# A minibinder against mannitol-specific enzyme IIA

The target is the mannitol-specific phosphotransferase enzyme IIA component from Actinomycetes, or possibly one domain of it.

Target sequence: MRDGLLDPRAVLLHESAADRDAAIRRCGQALVDVGAVAPSYVEAMLERERTISTYVGEGVAIPHGTAASKEDVERDAICVVRFPGGVDWDGEPVTLCVGIAAAGDGHVPLLAALADILLDPDRARTLREATEVSQVIKELS

Starting binder, 71 residues: SRELARVFLRMLKAFGGEMSPDAILKFLARFRHLIRDNPGIAEEIREYIRENASDPEEALRYFEELIAANQ

In silico complex, binder last:
Amino acid sequence: MRDGLLDPRAVLLHESAADRDAAIRRCGQALVDVGAVAPSYVEAMLERERTISTYVGEGVAIPHGTAASKEDVERDAICVVRFPGGVDWDGEPVTLCVGIAAAGDGHVPLLAALADILLDPDRARTLREATEVSQVIKELS
Amino acid sequence: SRELARVFLRMLKAFGGEMSPDAILKFLARFRHLIRDNPGIAEEIREYIRENASDPEEALRYFEELIAANQ
């Protein structure tokens, strides 16, 4: 994965959220805080979840904006936000959100690299269980 | 591996509406071994294509060529 896609400030290992919308807003705010997206991207992420959920199984969701929100993306970026207590996602507990900001087809290499990680049981476990930000950065480098 | 193939399918469905047809094919090509090893997932991908592609016949032709190409 390309260096600079994951700012250490966007790795949040000890979050809690009352519901799915709160979890998505936390992801969106992390992307705003590192300068990757305009604040309106957060609302686009909420809108996007309502069409086809970004839950991908095994406690993981990949929140991202609509196609129309690409103008809100200042640069490609991700965040890694963990919710150890779980967040209800239509009856499924989510403990890991990988928030995604990508303009155009820039997300294809990012999505493929994320799939490589999530489809490898050991790498996925590291992403779900890491206790240090540096461990997450290394896995996604 | 059946759980992993389900994760892959869900990622496709979660991002597929945001990807160009070429981007979707590139994503599928990277994971063709997973798809070939899981015939149930291949059939679900065909159904996704039938329901969502603007030209399902063309997209299905490319998909079948993609999963056959490792020869």

The site has a hydrophobic core that includes target V56, I62, L111, A115 and L119, with R48, H64, H107 and D116 offering polar partners. The binder covers it with helix 1, helix 2 and the loop between them. All structures and outcomes here are computed, and none is measured.

Each round makes substitutions in the template, the best binder so far.

## Round 1

R to Y at position 10, K to V at position 13 and A to R at position 23: predicted binding deteriorates sharply from the starting design. Binder R10 originally rests on target V56, while the other two only graze the site. The variant cannot be placed reliably, so its contacts offer no explanation.

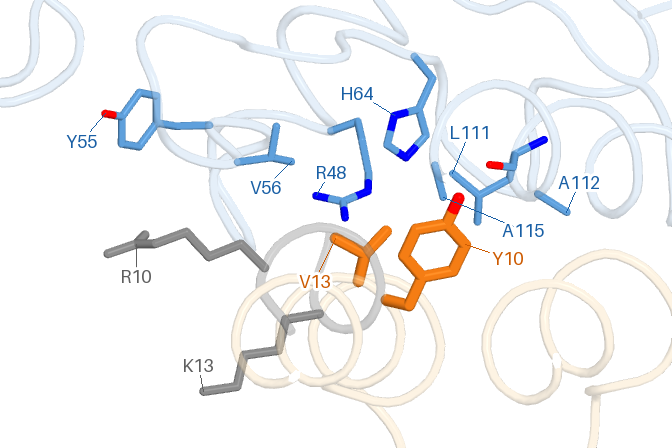
R to Y at position 10 and K to V at position 13 on the earlier pose, old side chains gray and new orange, with target residues including R48, Y55 and V56 in blue. Here and below, any dashes link polar atoms that lie close in one sampled model; the discussion ignores those that don't recur across predictions.

## Round 2

Carrying M to G at position 11, F to I at position 15 and M to D at position 19, the binder is predicted to be severely impaired. All three original side chains converge on target L111, and no dependable pose survives their replacement. Lost hydrophobic surface is a likely cause, and glycine may also loosen helix 1.

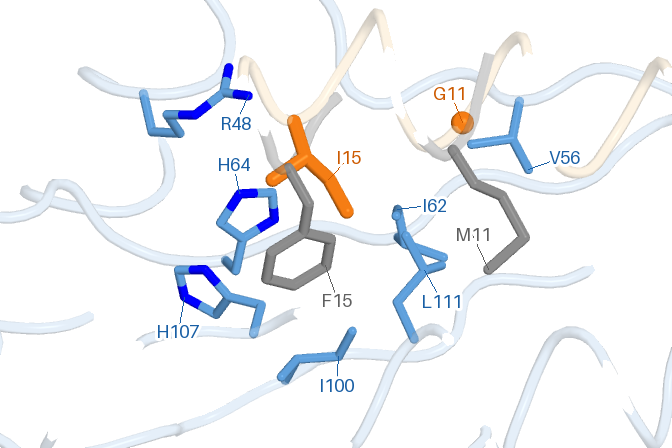
F to I at position 15 and M to G at position 11, with target V56, I62, H64 and L111.

## Round 3

With R to Q at position 6, R to F at position 10 and E to K at position 18, the modelled binder greatly underperforms the template. Binder R6 has no steady partner, R10 touches target V56, and E18 forms a salt bridge with target R48. Lysine could repel that arginine, though the variant's placement is too uncertain to tell.

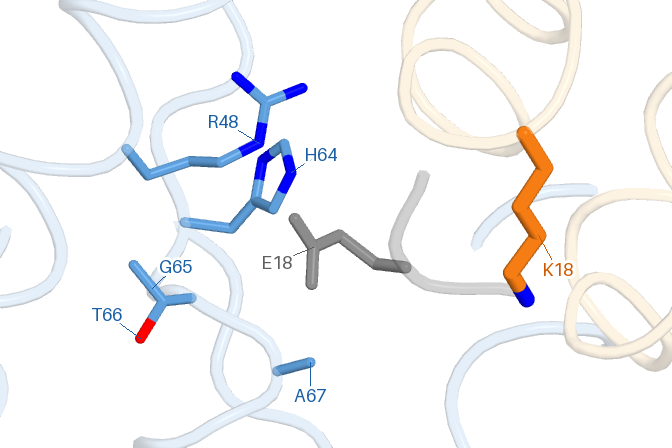
E to K at position 18 on the earlier pose, with target R48, H64 and A67.

## Round 4

In this model, V to T at position 7, A to M at position 14 and A to E at position 23 appear to leave the binder better at binding. Binder A14 offered only backbone hydrogen bonds. M14 keeps the one to target R48, gives up the one to H64, and lays its flexible, nonpolar side chain across T54, V56 and I62.

Binder T7 preserves valine's contacts with target V56 and L119, and E23 now leans on target V108. Binder E18 also trades a hydrogen bond to target A67 for one to H64. The methionine packing plausibly helps, but no substitution is isolated. All three enter the template.

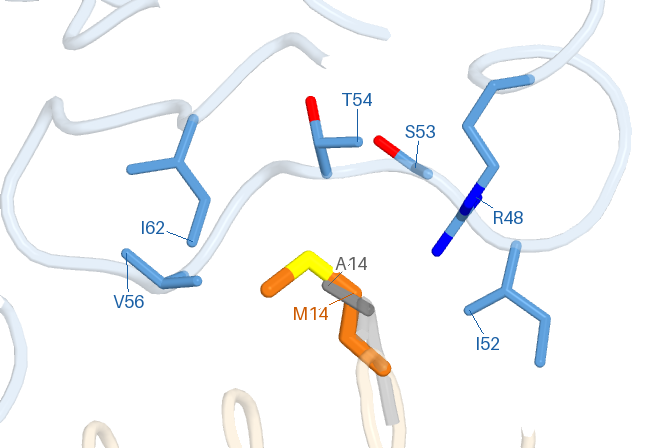
A to M at position 14, with target R48, T54, V56 and I62.

## Round 5

Here we have M to E at position 14, F to R at position 15 and N to D at position 38. Predicted binding is greatly diminished, with no trustworthy pose. Binder N38 makes no lasting contact, but M14 and F15 both cover target I62, where burying charges would probably be costly.

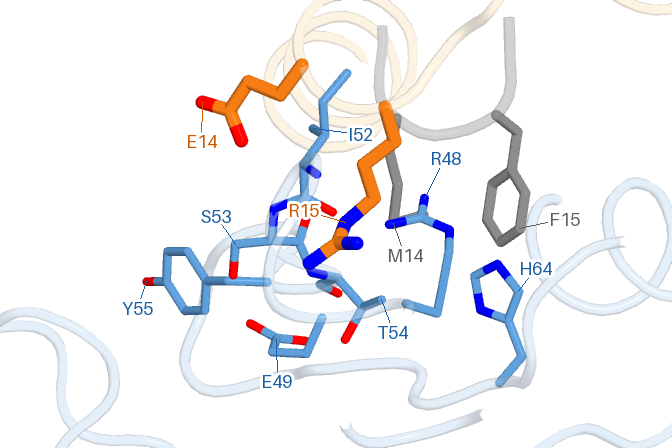
F to R at position 15 and M to E at position 14 on the earlier pose, with target R48, T54 and H64.

## Round 6

E to I at position 3, R to L at position 10 and E to D at position 18: computed binding falls far below the template's, and the pose is unresolved. Removing binder E3 from beside target E58 should relieve repulsion. That may be outweighed by disturbing binder R10, which lies along target Y55 to G57, or shortening E18, which reaches target R48 and H64.

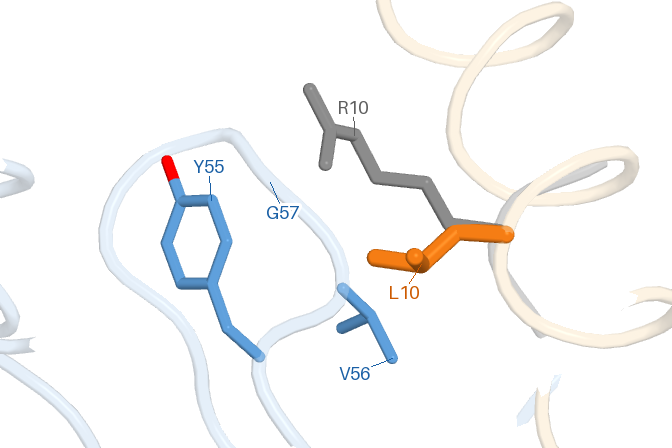
R to L at position 10 on the earlier pose, with target Y55, V56 and G57.

## Round 7

Carrying M to H at position 14, E to R at position 23 and F to M at position 27, the binder is expected to bind much worse. The template residues meet target I62, V108 and A115, respectively, among others. The variant adopts a different pose in which none of the replacements holds a steady contact.

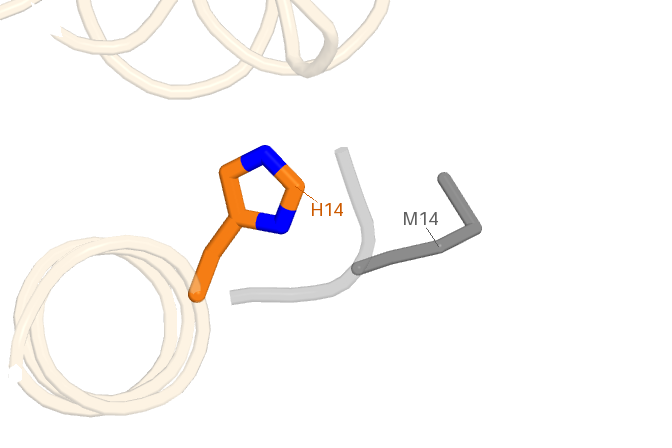
M to H at position 14, with the old binder laid onto the new pose and no target residue close enough to draw.

## Round 8

With F to Y at position 15, E to K at position 18 and F to R at position 31, the binder falls far behind the template in predicted binding. Binder Y15 keeps the ring's packing and hydrogen-bonds to target H64. Binder R31 leaves target A115 but bonds to the D116 backbone. At position 18, a salt bridge to target R48 becomes a meeting of positive charges, which may outweigh both new bonds.

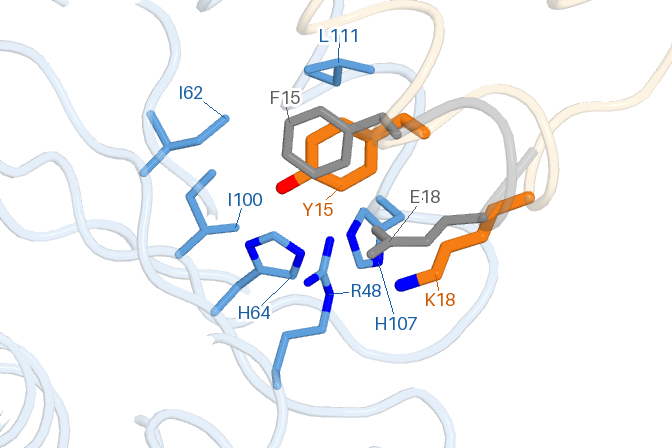
F to Y at position 15 and E to K at position 18, with target R48, H64 and H107.

## Round 9

In this model, L to M at position 4, R to Q at position 30 and L to A at position 34 appear to weaken binding greatly. Binder M4 retains target L119 and P121, while A34 loses a marginal touch on L119. Neutral Q30 bonds to the target A112 backbone but forfeits the salt bridge to D116, a plausible cost. Binder E18 also loses its bonds to target R48 and H64.

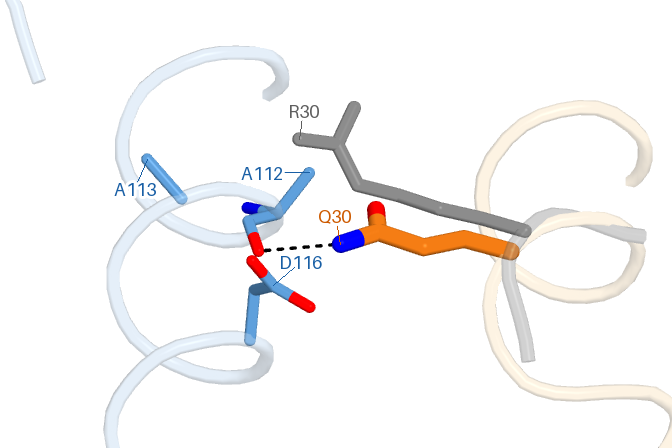
R to Q at position 30, with target A112, A113 and D116.

## Round 10

Here the substitutions are F to I at position 15, E to D at position 23 and F to Y at position 31. Predicted binding is essentially unaffected, and the template stays. Binder I15 keeps target L111 but loses I62 and H64, and D23 scarcely reaches target V108. Binder Y31 keeps target L119 and adds hydrogen bonds to D116, which may compensate.

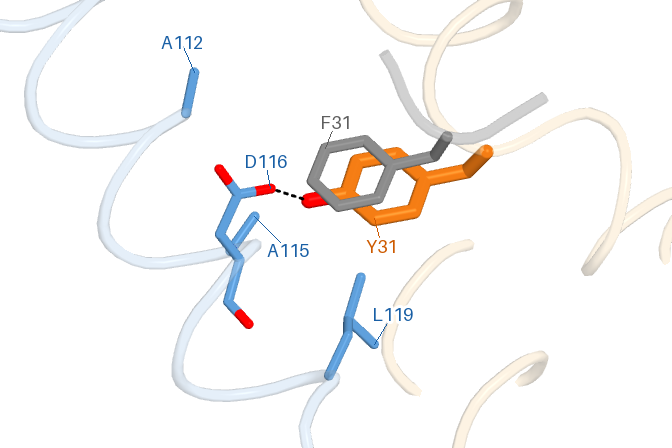
F to Y at position 31, with target A115, D116 and L119.

## Round 11

L to I at position 4, F to T at position 8 and F to Y at position 27: modelled binding deteriorates steeply. Binder I4 and T8 still touch target L119, but I4 loses P121. Binder Y27 only brushes target A115, where phenylalanine sat against both A112 and A115. Thinner hydrophobic coverage may be responsible.

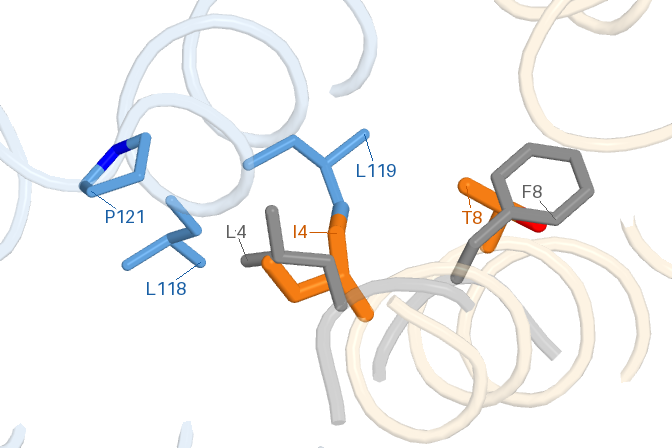
L to I at position 4 and F to T at position 8, with target L118, L119 and P121.

## Round 12

Carrying R to Q at position 10, F to Y at position 27 and F to I at position 31, the binder is heavily impaired in the prediction. No credible pose emerges. The two phenylalanines cover the target helix from A112 to L119, and R10 lies on the target's V56 loop, so both binder helices may lose their footing.

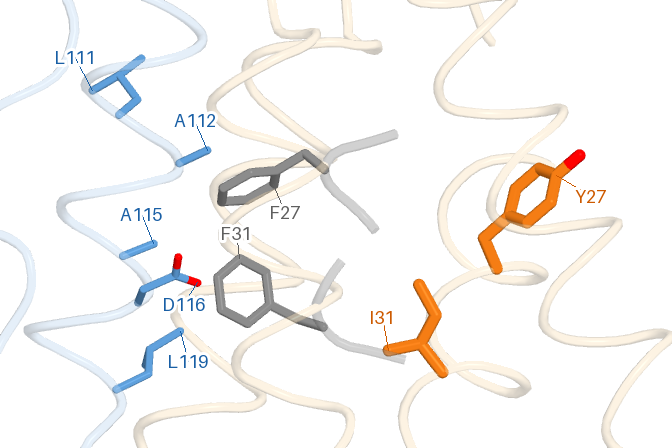
F to I at position 31 and F to Y at position 27 on the earlier pose, with target A112, A115 and L119.

## Round 13

With R to I at position 10, K to Q at position 13 and F to A at position 15, the modelled binder underperforms the template by a wide margin. Binder I10 keeps target V56 but loses Y55 and G57, and position 13 was only ever peripheral. Binder A15 leaves target I62 and H64 and hardly reaches L111, suggesting that alanine is too small here.

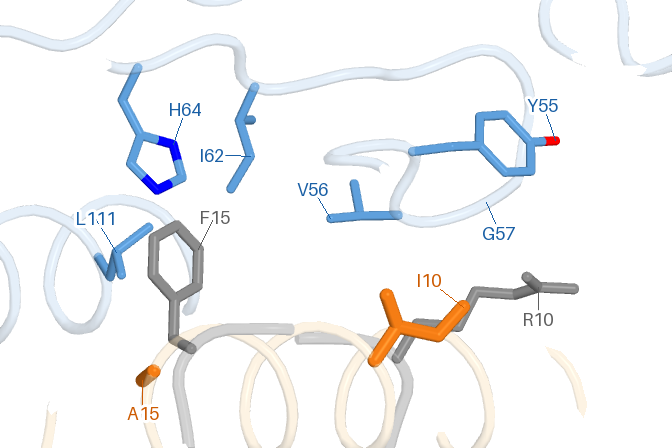
R to I at position 10 and F to A at position 15, with target V56, I62, H64 and L111.

## Round 14

In this model, M to E at position 14, F to Y at position 31 and N to D at position 38 appear to leave binding far worse, with no reliable pose. Binder Y31 is tolerated in round 10, and position 38 has no steady target partner. Suspicion therefore falls on putting a carboxylate against target V56 and I62, though D38 could affect the fold.

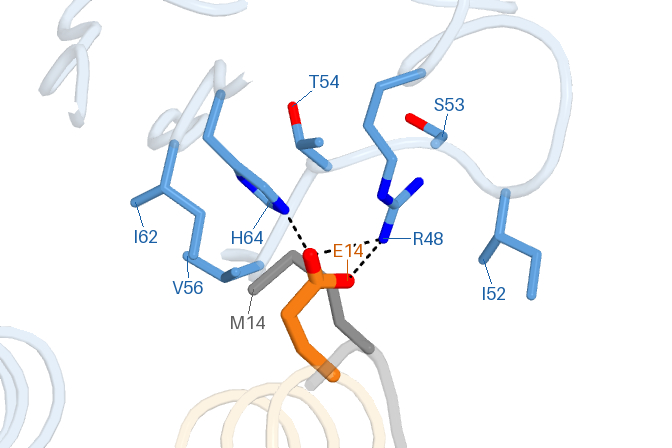
M to E at position 14, with target T54, V56 and I62.

## Round 15

Here we have R to Y at position 10, M to P at position 19 and F to Y at position 27. Expected binding is much diminished. The original residues touch the target's V56 loop, V108, and A112 and A115, respectively. Proline may distort the binder's loop, but without a settled pose that is conjecture.

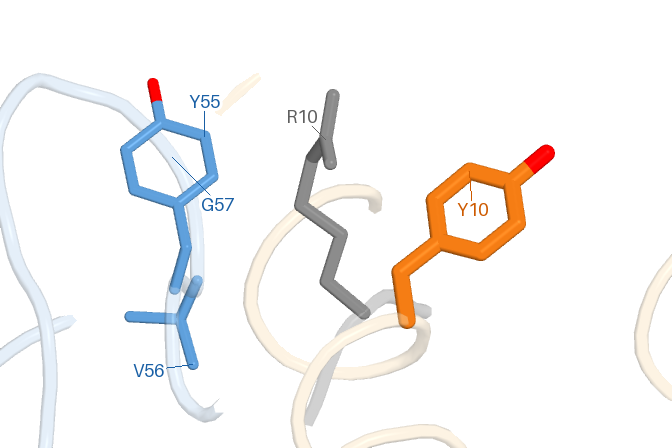
R to Y at position 10 on the earlier pose, with target Y55, V56 and G57.

## Round 16

F to W at position 15, E to K at position 23 and R to Y at position 30: predicted binding drops sharply. Binder W15 keeps target I62 and L111 but loses H64. Binder Y30 lies against target P109 and A112, giving up the D116 salt bridge. A new bridge from binder K23 to target D105 apparently cannot make up the difference.

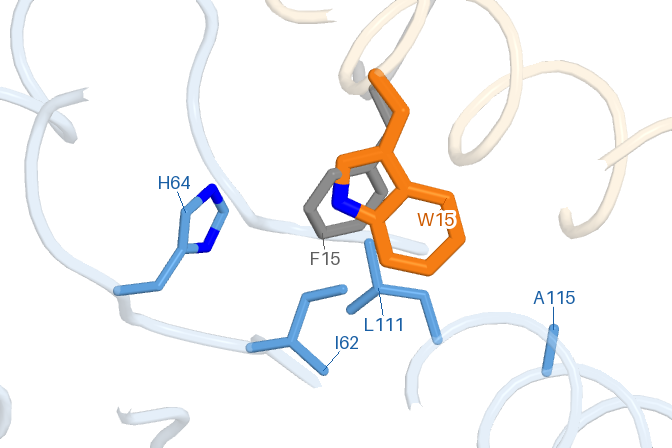
F to W at position 15, with target I62, H64 and L111.

## Round 17

Carrying L to K at position 4, F to W at position 31 and A to I at position 59, the binder is improved in predicted binding. Binder K4 keeps leucine's contacts with target L119 and P121, and adds a salt bridge to E58 and a hydrogen bond to the L118 backbone. A long aliphatic stem with a charged tip seems to suit this spot, despite target R128 nearby.

Binder W31 stays on target D116 and L119 but leaves A115, and I59, in helix 4, makes no steady contact. The gain comes even though binder E18 loses its bonds to target R48 and H64. Lysine is the likeliest contributor, though it is not tested alone. All three substitutions enter the template.

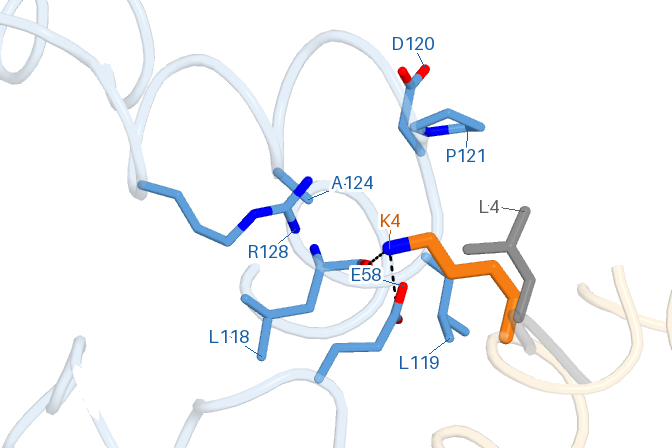
L to K at position 4, with target E58, L118, L119, P121 and R128.

## Round 18

With K to F at position 4, R to Y at position 10 and R to F at position 30, the modelled binder does far worse than the new template and cannot be placed with confidence. Aromatic rings cannot replace the salt bridges from binder K4 and R30 to target E58 and D116, which probably contributes.

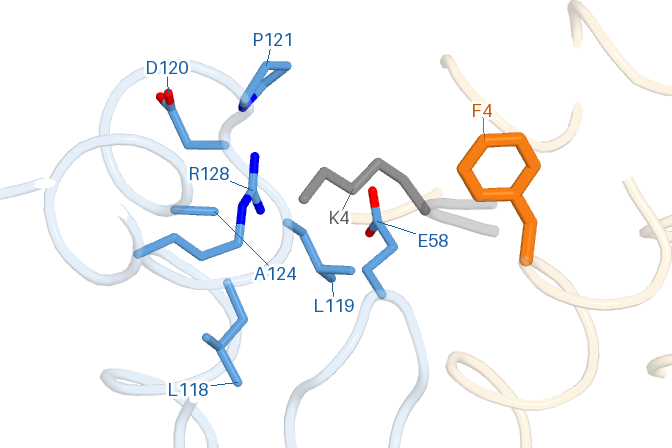
K to F at position 4 on the earlier pose, with target E58, L119 and P121.

## Round 19

In this model, T to K at position 7, M to T at position 11 and E to V at position 18 appear to leave binding much weaker. In the template, binder T7 hydrogen-bonds to the target V56 backbone, M11 meets target A115, and E18 bonds to target H107. All three contacts are at risk, but the pose is too uncertain to apportion blame.

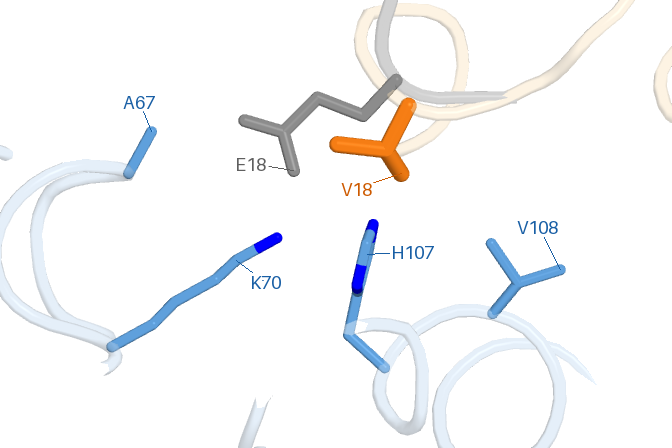
E to V at position 18 on the earlier pose, with target K70, H107 and V108.

## The final design

The best design comes from round 17 and retains the substitutions of round 4. It is predicted to bind far better than the start, with a confidently modelled interface.

Final sequence: SREKARTFLRMLKMFGGEMSPDEILKFLARWRHLIRDNPGIAEEIREYIRENASDPEEILRYFEELIAANQ

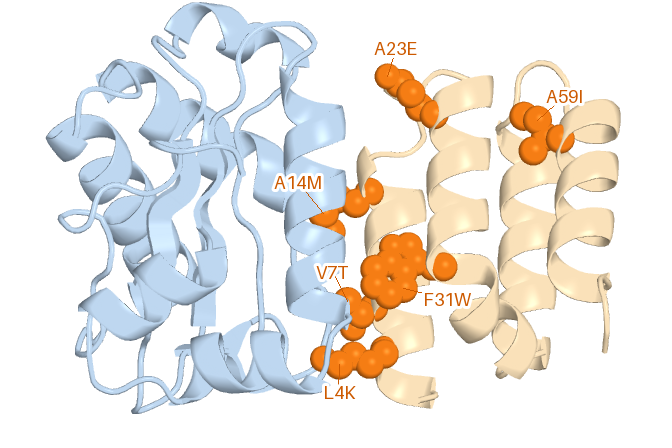
The final complex, target pale blue and binder pale orange, with side chains that differ from the start as orange spheres.

## What this target wants

The predictions favor a hydrophobic center. Binder M14 and F15 cover target I62 and H64, M11 and F27 meet target A115, M19 meets target V108, and F8 and an aromatic residue at position 31 cover target L119. Position 15 seems to need nonpolar bulk, with isoleucine tolerated in one combination.

Around that center, they favor binder K4 and R30 opposite target E58 and D116, T7 and R10 along the target's V56 loop, and E18 beside target H107. Every variant replacing R10, E18 or R30 fares far worse, although substitutions always come in groups, so each preference is an inference.

They disfavor charge at binder positions 14 and 15, small residues at 11 and 15, tyrosine at 27, lysine at 18, and the loss of positive charge at 30.